Target, the addiction module toxin RelE from Desulfovibrionaceae: MSANEQKIIWVGSSKKDLRNQPLEVVQAVGYSLHVAQQGGCPENSEAFGQGGSGVMEISVDCKTDTYRTMYVAKLTKGVYVLHSFQKKSKKGKSTPKAEIDKVKARYKEAVDYDMK

Starting nanobody, numbered sequentially along its chain: EVQLLESGGGEVQPGGSLRLSCAASGFAVSSLDTSWYRQAPGKQREWVSTIQRDGDTDYAESVKGRFTISRDNAKNTLYLQMSSLRAEDTAVYYCAAIEEIDDPKDPRVEQTIFYWGQGTLVTVKP

Backbone model:
């Protein structure tokens, strides 16, 4: 079947931030976003309860680092990519507050764009 | 309207070669980043290779040294030359084009549209 024409909408610097990550991460996230675009749930994703209603987190390991990409797909105009970053936590899996704050801010931007 | 049509799939013995083609219409193949993906039975689609607008190429680790992506601007066609094929390369292969559109109403938002072909099956016999 032909792929869905659902678009991916990049909020803020999220596209630039993702593209600065290792190529393996960029391509794995791209596939996961394709799954989300078709209404599915990527295998490497889970609900992210701190960024806004319906925010999901894609996790990709590359070498010794973990890379996170936050998106929301429940809005009406497409799949919104909110934030992408490298997590360098050495002791836990929690997301640093600065990253959470950015996700929250960009979630608001996505909702505002979706309402227009 | 952007359209992509893959061809060239078939059955091949281990160690064999195939060349896949993706005929593009509605855009110049050199004007967008274009890629090959594949989907094995029971698995999610995975990235194989990309050729960027500027001609830079990249490959998944599992295919480096065995596959070569290229394009022919005169025929408006993307290619994937596959060599040293293995059973794990069995999949439906898709070409994709990525269009990026600036949002004139919100400069902080950039839209990316993925276009996909219908796929062509590659079977590497055990």
């Amino acid at each position: 079947m032909s792929a869905n024409e659902q678009k991916i909408i990049w909020v803020g610097s999220s596209k630039k931030d993702l593209r600065n990550q290792p190529l393996e991460v960029v391509q794995a996230v791209g596939y996961s976003l394709h799954v989300a675009q078709q209404g599915g749930c990527p295998e490497n994703s889970e609900a992210f309860g701190q960024g806004g209603s319906g925010v999901m987190e894609i996790s990709v390991d590359c070498k010794t680092d973990t890379y996170r990409t936050m998106y929301v797909a429940k809005l009406t105009k497409g799949v919104y990519v909110l934030h992408s970053f490298q997590k360098k936590s050495k002791k836990g899996k929690s997301t640093p507050k600065a990253e959470i704050d950015k996700v929250k801010a960009r979630y608001k931007e996505a909702v505002d764009y979706d309402m227009k | 309207e952007v359209q992509l049509l893959e061809s060239g799939g078939g059955e091949v013995q281990p160690g064999g070669s195939l060349r896949l083609s993706c005929a593009a219409s509605g855009f110049a193949v050199s004007s967008l980043d274009t890629s090959w993906y594949r989907q094995a039975p029971g698995k999610q689609r995975e990235w194989v290779s990309t050729i960027q607008r500027d001609g830079d190429t990249d490959y998944a680790e599992s295919v480096k040294g065995r596959f070569t992506i290229s394009r022919d601007n005169a025929k408006n066609t993307l290619y994937l030359q596959m060599s040293s094929l293995r059973a794990e390369d069995t999949a439906v292969y898709y070409c994709a084009a990525i269009e990026e559109i600036d949002d004139p109403k919100d400069p902080r938002v950039e839209q990316t549209i993925f276009y996909w072909g219908q796929g062509t099956l590659v079977t590497v016999k055990p």

Every structure and effect on binding here is a computed prediction, not a measurement.

## Variant 1

Tryptophan in place of Asp33, isoleucine in place of Val109 and methionine in place of Phe114 are together predicted to be neutral. In the binder's CDR3, Ile109 keeps valine's contact with target Tyr113 and adds target Ile9 and Val11, but Met114 gives up the packing against target Ile8. These changes may cancel, while Trp33 only grazes the target. The starting design remains the incumbent.

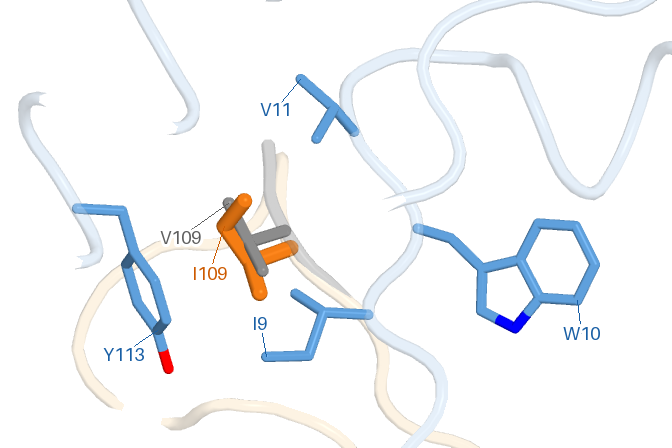
Isoleucine (orange) in place of Val109 (gray), with target Ile9, Trp10, Val11 and Tyr113 in blue. Throughout, dashed lines are the polar contacts of just the one model drawn; only those that persist from model to model count as bonds in the text.

## Variant 2

Lysine in place of Glu110 gives a predicted loss. The glutamate pairs its backbone with target Trp10 and forms a salt bridge with target Lys15. The variant has no reliably modelled pose, but putting one positive charge beside another is a plausible cause.

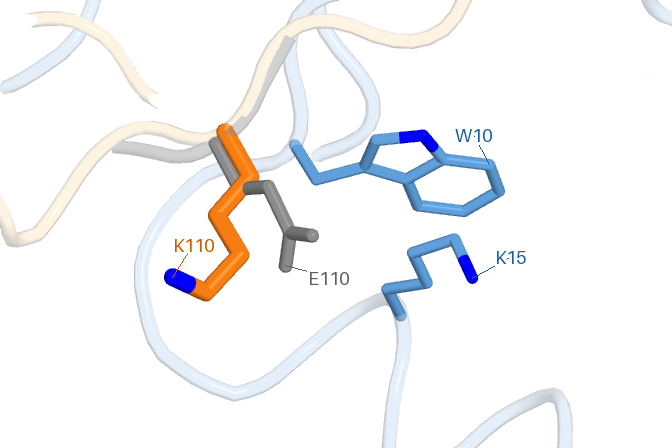
Lysine in place of Glu110, with target Trp10 and Lys15.

## Variant 3

Phenylalanine in place of Asp103, leucine in place of Glu110 and glutamate in place of Gln111 are predicted to be deleterious. The original side chains supply hydrogen bonds to target Lys7 and Tyr113 and the salt bridge to target Lys15. Disturbing this polar network probably hurts, though the new pose is uncertain and no single edit can be blamed.

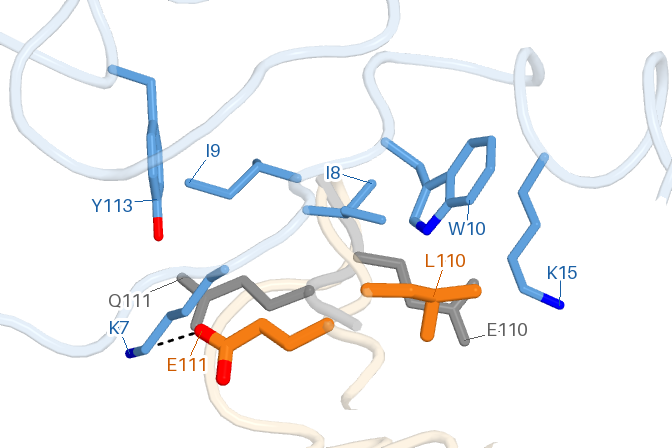
Glutamate in place of Gln111 and leucine in place of Glu110, with target Lys7, Trp10, Lys15 and Tyr113.

## Variant 4

With leucine in place of Arg108 and glutamine in place of Val109, predicted binding is essentially unchanged. The pose shifts: Leu108 takes over the backbone pairing with target Trp10 from binder Glu110, and Gln109 hydrogen-bonds to target Lys7 and Tyr113. Binder Thr112 loses its backbone bond to target Ile8, so contacts seem to be traded evenly. The incumbent stays.

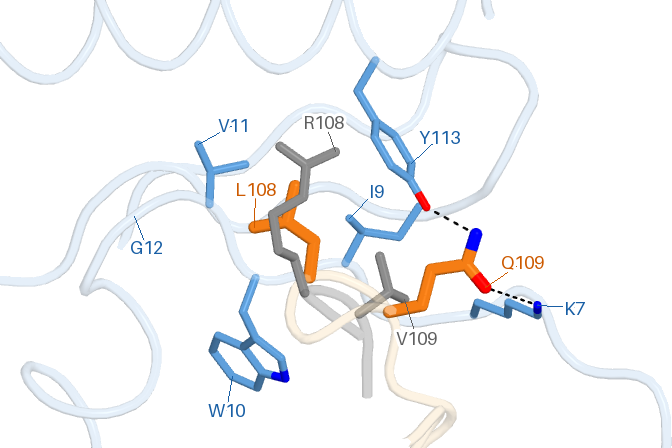
Glutamine in place of Val109 and leucine in place of Arg108 near target Lys7, Trp10 and Tyr113, with the old binder laid onto the new pose.

## Variant 5

A predicted loss follows from glutamate in place of Lys105 and leucine in place of Arg108. Neither original residue has much contact with the target, and the variant cannot be placed with confidence, so contacts do not explain the result. Leu108 is tolerated in variant 4, which casts suspicion on the charge reversal without isolating it.

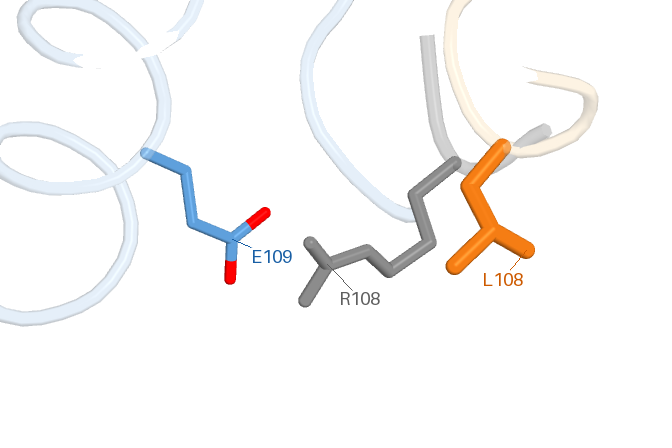
Leucine in place of Arg108 near target Glu109, with the variant laid onto the incumbent's pose.

## Variant 6

Glutamine in place of Glu100, methionine in place of Val109 and tryptophan in place of Glu110 bring a predicted loss. The edits remove both acids that pair with target Lys15, one of which also reaches target Arg19. No dependable pose emerges, but this basic patch appears to need an acidic partner.

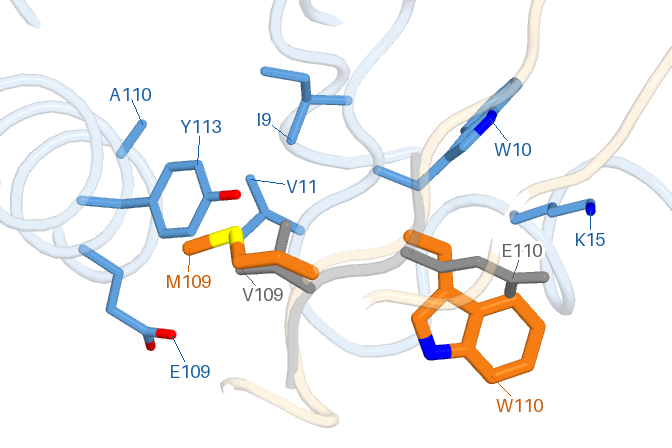
Tryptophan in place of Glu110 and methionine in place of Val109, with target Trp10, Lys15 and Tyr113.

## Variant 7

Arginine in place of Gln111 and tryptophan in place of Phe114 produce a large predicted gain. Whereas the phenylalanine rests on target Ile8, Trp114 lies against the target helix at Gly30, Tyr31 and His34 and hydrogen-bonds to that histidine. An indole offers a broader face and a donor that phenylalanine lacks, and the glycine probably leaves it room.

Arg111 packs against target Lys7 but loses glutamine's hydrogen bonds. The pose shifts, bringing binder Arg108 into backbone pairing with target Trp10 and binder Asp106 into a hydrogen bond with target Tyr113. Both edits are carried forward.

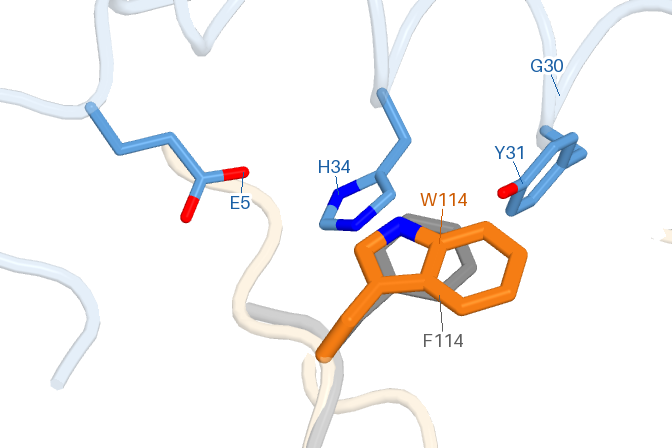
Tryptophan in place of Phe114 near target Gly30, Tyr31 and His34, with the old binder laid onto the new pose.

## Variant 8

Serine in place of Trp114 is predicted to be strongly deleterious. Serine is too small to cover target Gly30, Tyr31 and His34 as the indole does, and the complex no longer has a trustworthy pose. This single edit points to Trp114 as an anchor.

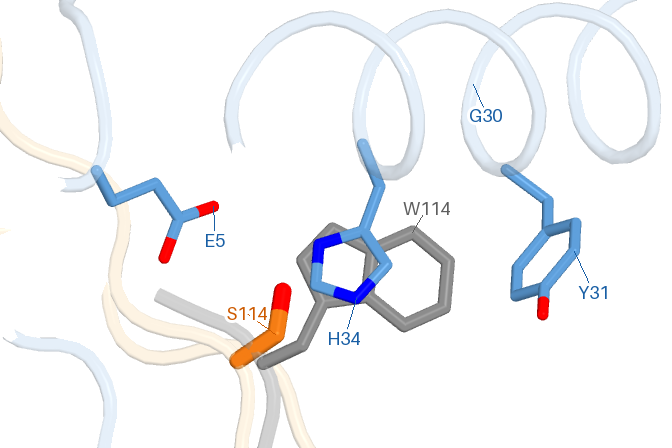
Serine in place of Trp114 near target Gly30, Tyr31 and His34, with the variant laid onto the incumbent's pose.

## Variant 9

Aspartate in place of Glu100 results in a predicted loss. The salt bridge to target Arg19 disappears and the pose shifts. Aspartate keeps the charge but is one methylene shorter, so it may carry that charge near the interface without reaching a partner.

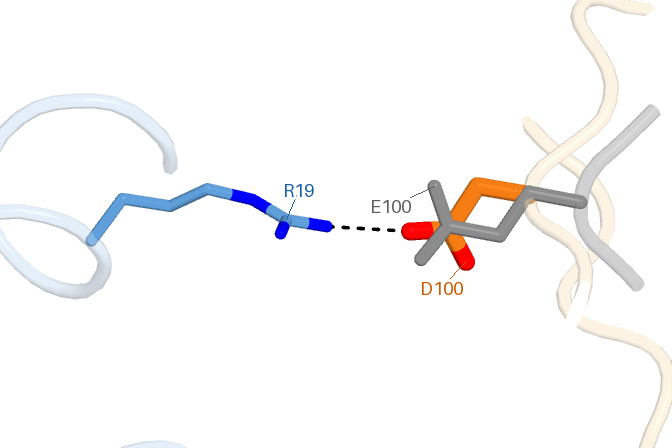
Aspartate in place of Glu100, with target Arg19.

## Variant 10

Tryptophan in place of Thr112 is predicted to be beneficial. The threonine only brushes the target, whereas the indole packs against target Ile8 and Trp10 on the strand and Gly30 and Leu33 on the helix. Filling this nonpolar space likely accounts for the gain, and the variant becomes the incumbent.

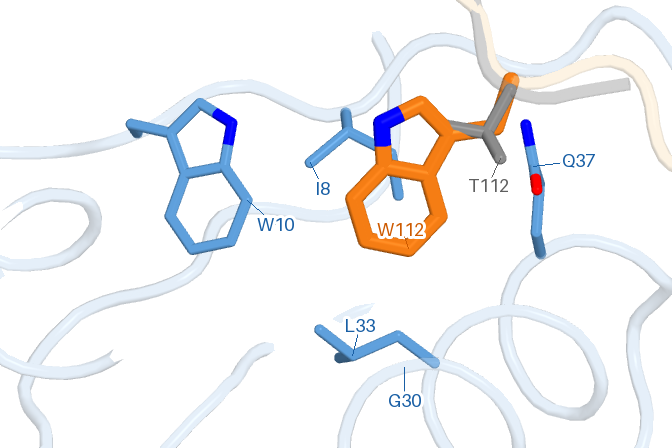
Tryptophan in place of Thr112, with target Ile8, Trp10, Gly30 and Leu33.

## Variant 11

Tyrosine in place of Glu100, proline in place of Asp102 and lysine in place of Arg108 yield a predicted gain. Lys108 keeps the backbone bond to target Trp10 and the contact with target Tyr113, and adds packing against target Ile9 and Trp10. Neither Tyr100 nor Pro102 makes a lasting contact, so the salt bridge to target Arg19 is dispensable here. Proline may stiffen the loop, but the credit cannot be divided. All three edits are kept.

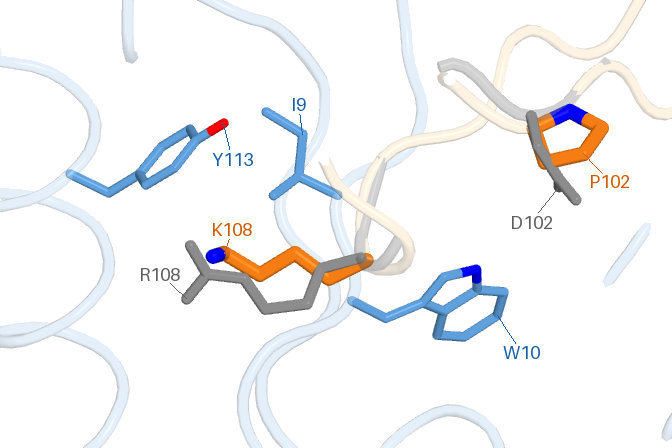
Lysine in place of Arg108 and proline in place of Asp102, with target Ile9, Trp10 and Tyr113.

## Variant 12

Arginine in place of Lys108, threonine in place of Trp112 and proline in place of Trp114 cause a large predicted loss. In a shifted pose, Thr112 hydrogen-bonds to target Gln37 and Pro114 still meets target Tyr31 and His34, but binder framework residues Gln44, Arg45 and Trp47 lose packing contacts. New polar contacts apparently cannot make up for two missing indoles.

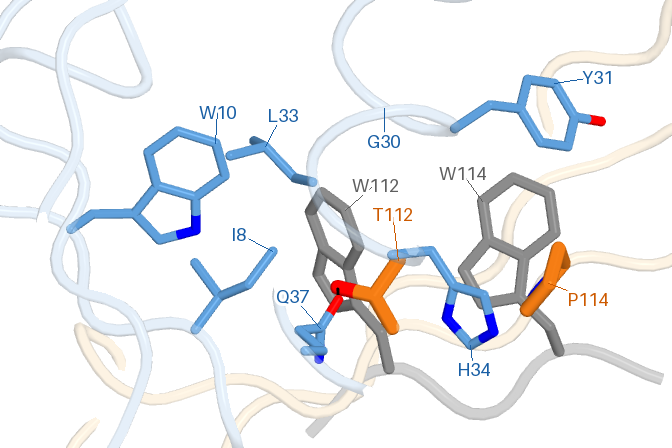
Threonine in place of Trp112 and proline in place of Trp114, with target Ile8, Tyr31, His34 and Gln37.

## Variant 13

The combination of glutamate in place of Tyr100, arginine in place of Lys108 and threonine in place of Trp112 is predicted to be deleterious. Glu100 forms salt bridges with target Lys15 and Arg19, yet these seem not to repay the packing lost at binder positions 108 and 112. The loss is milder than in variant 12, consistent with the value of retaining Trp114.

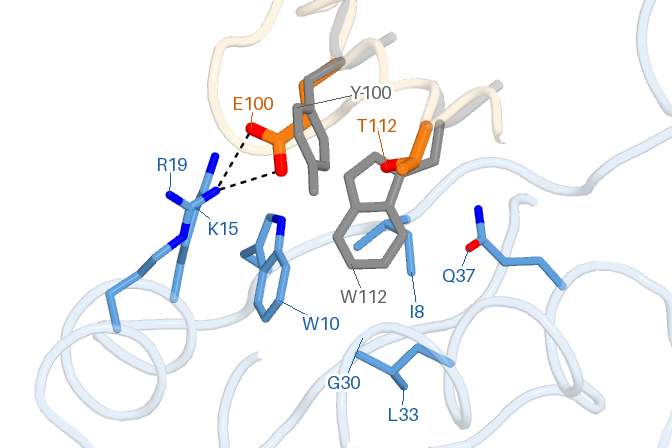
Threonine in place of Trp112 and glutamate in place of Tyr100, with target Ile8, Lys15, Arg19 and Leu33.

## Variant 14

Threonine in place of Ala28 and lysine in place of Arg53 leave the prediction about level. Neither position, in CDR1 and CDR2 respectively, engages the target before or after. Binder Tyr37 picks up a hydrogen bond to target Gln27 without evident benefit, and the incumbent stands.

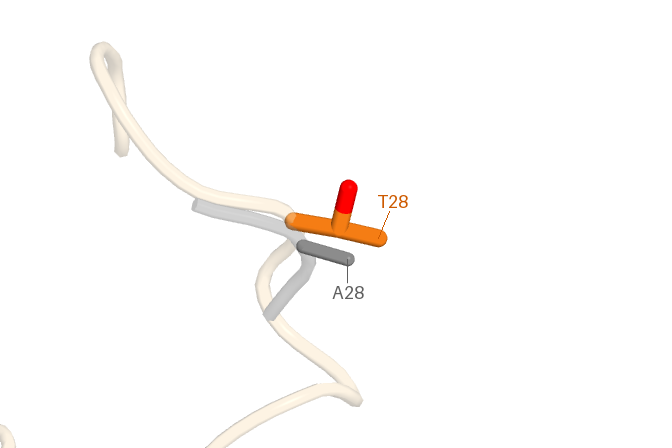
Threonine in place of Ala28, with no target residue close enough to draw.

## Variant 15

With proline in place of Asp58, tryptophan in place of Asp106 and leucine in place of Glu110, the predicted loss is large. In the incumbent, Asp58 contacts target Leu23 and Asp106 hydrogen-bonds to target Tyr113, while Glu110 bonds with target Ile8, Trp10 and Lys15. The variant's pose is unresolved. The result fits the earlier losses on replacing Glu110, though all three edits may contribute.

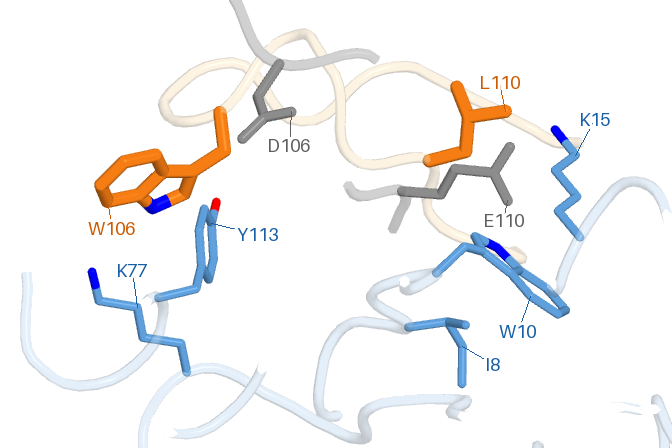
Leucine in place of Glu110 and tryptophan in place of Asp106, with target Ile8, Trp10, Lys15 and Tyr113.

## Variant 16

Tyrosine in place of Glu99 is predicted to be neutral. Neither side chain holds a contact with the target, which suggests that an extra aromatic ring in CDR3 is not useful in itself. The edit is not kept.

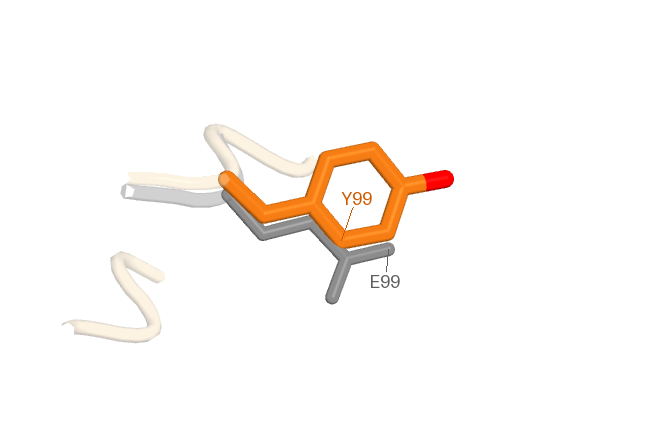
Tyrosine in place of Glu99, with no target residue near enough to show.

## Variant 17

Arginine in place of Gln52, lysine in place of Arg53 and tyrosine in place of Ile98 give a predicted gain. Arg52 comes into glancing contact with target Leu23, and the other two positions remain off the interface. The contacts do not account for the improvement. All three edits enter the incumbent.

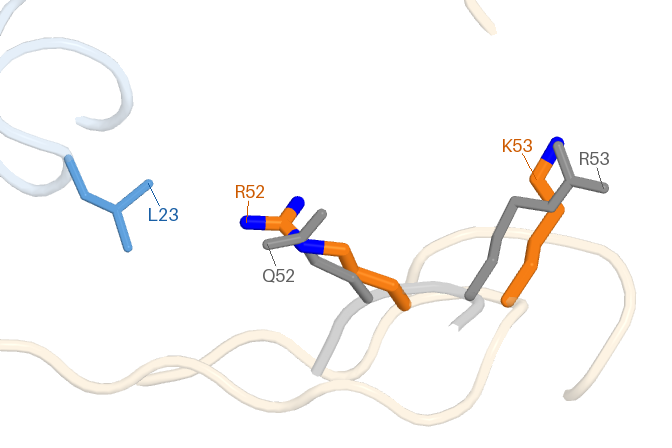
Arginine in place of Gln52 and lysine in place of Arg53, with target Leu23.

## Variant 18

Glutamine in place of Thr50, threonine in place of Lys108 and isoleucine in place of Arg111 are predicted to be deleterious. Thr108 preserves the backbone bond to target Trp10 but loses the packing against target Ile9, Trp10 and Tyr113. Ile111 gains a contact with target Lys7, and position 50 still only skims target Gln27. The shorter side chain at 108 is a likely cause, though it is not tested alone.

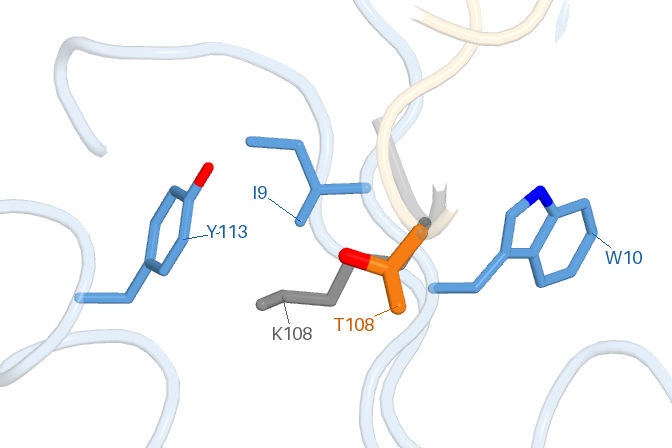
Threonine in place of Lys108, with target Ile9, Trp10 and Tyr113.

## What the predictions favor

The best design overall is variant 17, a large predicted gain over the start: EVQLLESGGGEVQPGGSLRLSCAASGFAVSSLDTSWYRQAPGKQREWVSTIRKDGDTDYAESVKGRFTISRDNAKNTLYLQMSSLRAEDTAVYYCAAYEYIPDPKDPKVERWIWYWGQGTLVTVKP

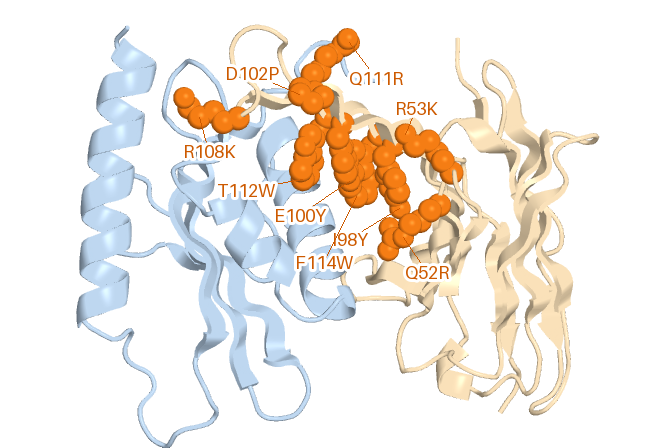
The final complex, with the target pale blue, the binder pale orange and side chains that differ from the start as orange spheres.

The predictions favor a CDR3 that grips both a strand and a helix of RelE. Large aromatics suit binder positions 112 and 114: Trp112 spans target Ile8 and the helix around Leu33, while Trp114 covers target Gly30, Tyr31 and His34. A single-edit variant supports each.

Along the strand, binder Lys108 and Glu110 pair their backbones with target Trp10 and Ile8, respectively. Position 108 appears to benefit from a long side chain that also packs, and position 110 from an acid that reaches target Lys15. Binder Asp106 adds a hydrogen bond to target Tyr113. Binder framework residues Tyr37, Gln44, Arg45, Trp47 and Trp116 line the target helix, although no edit tests them.

The changes to avoid are small residues at binder positions 112 and 114, a basic or nonpolar residue at 110, aspartate at 100 and probably a short side chain at 108. In these models, extra salt bridges elsewhere do not compensate for giving up the tryptophan packing.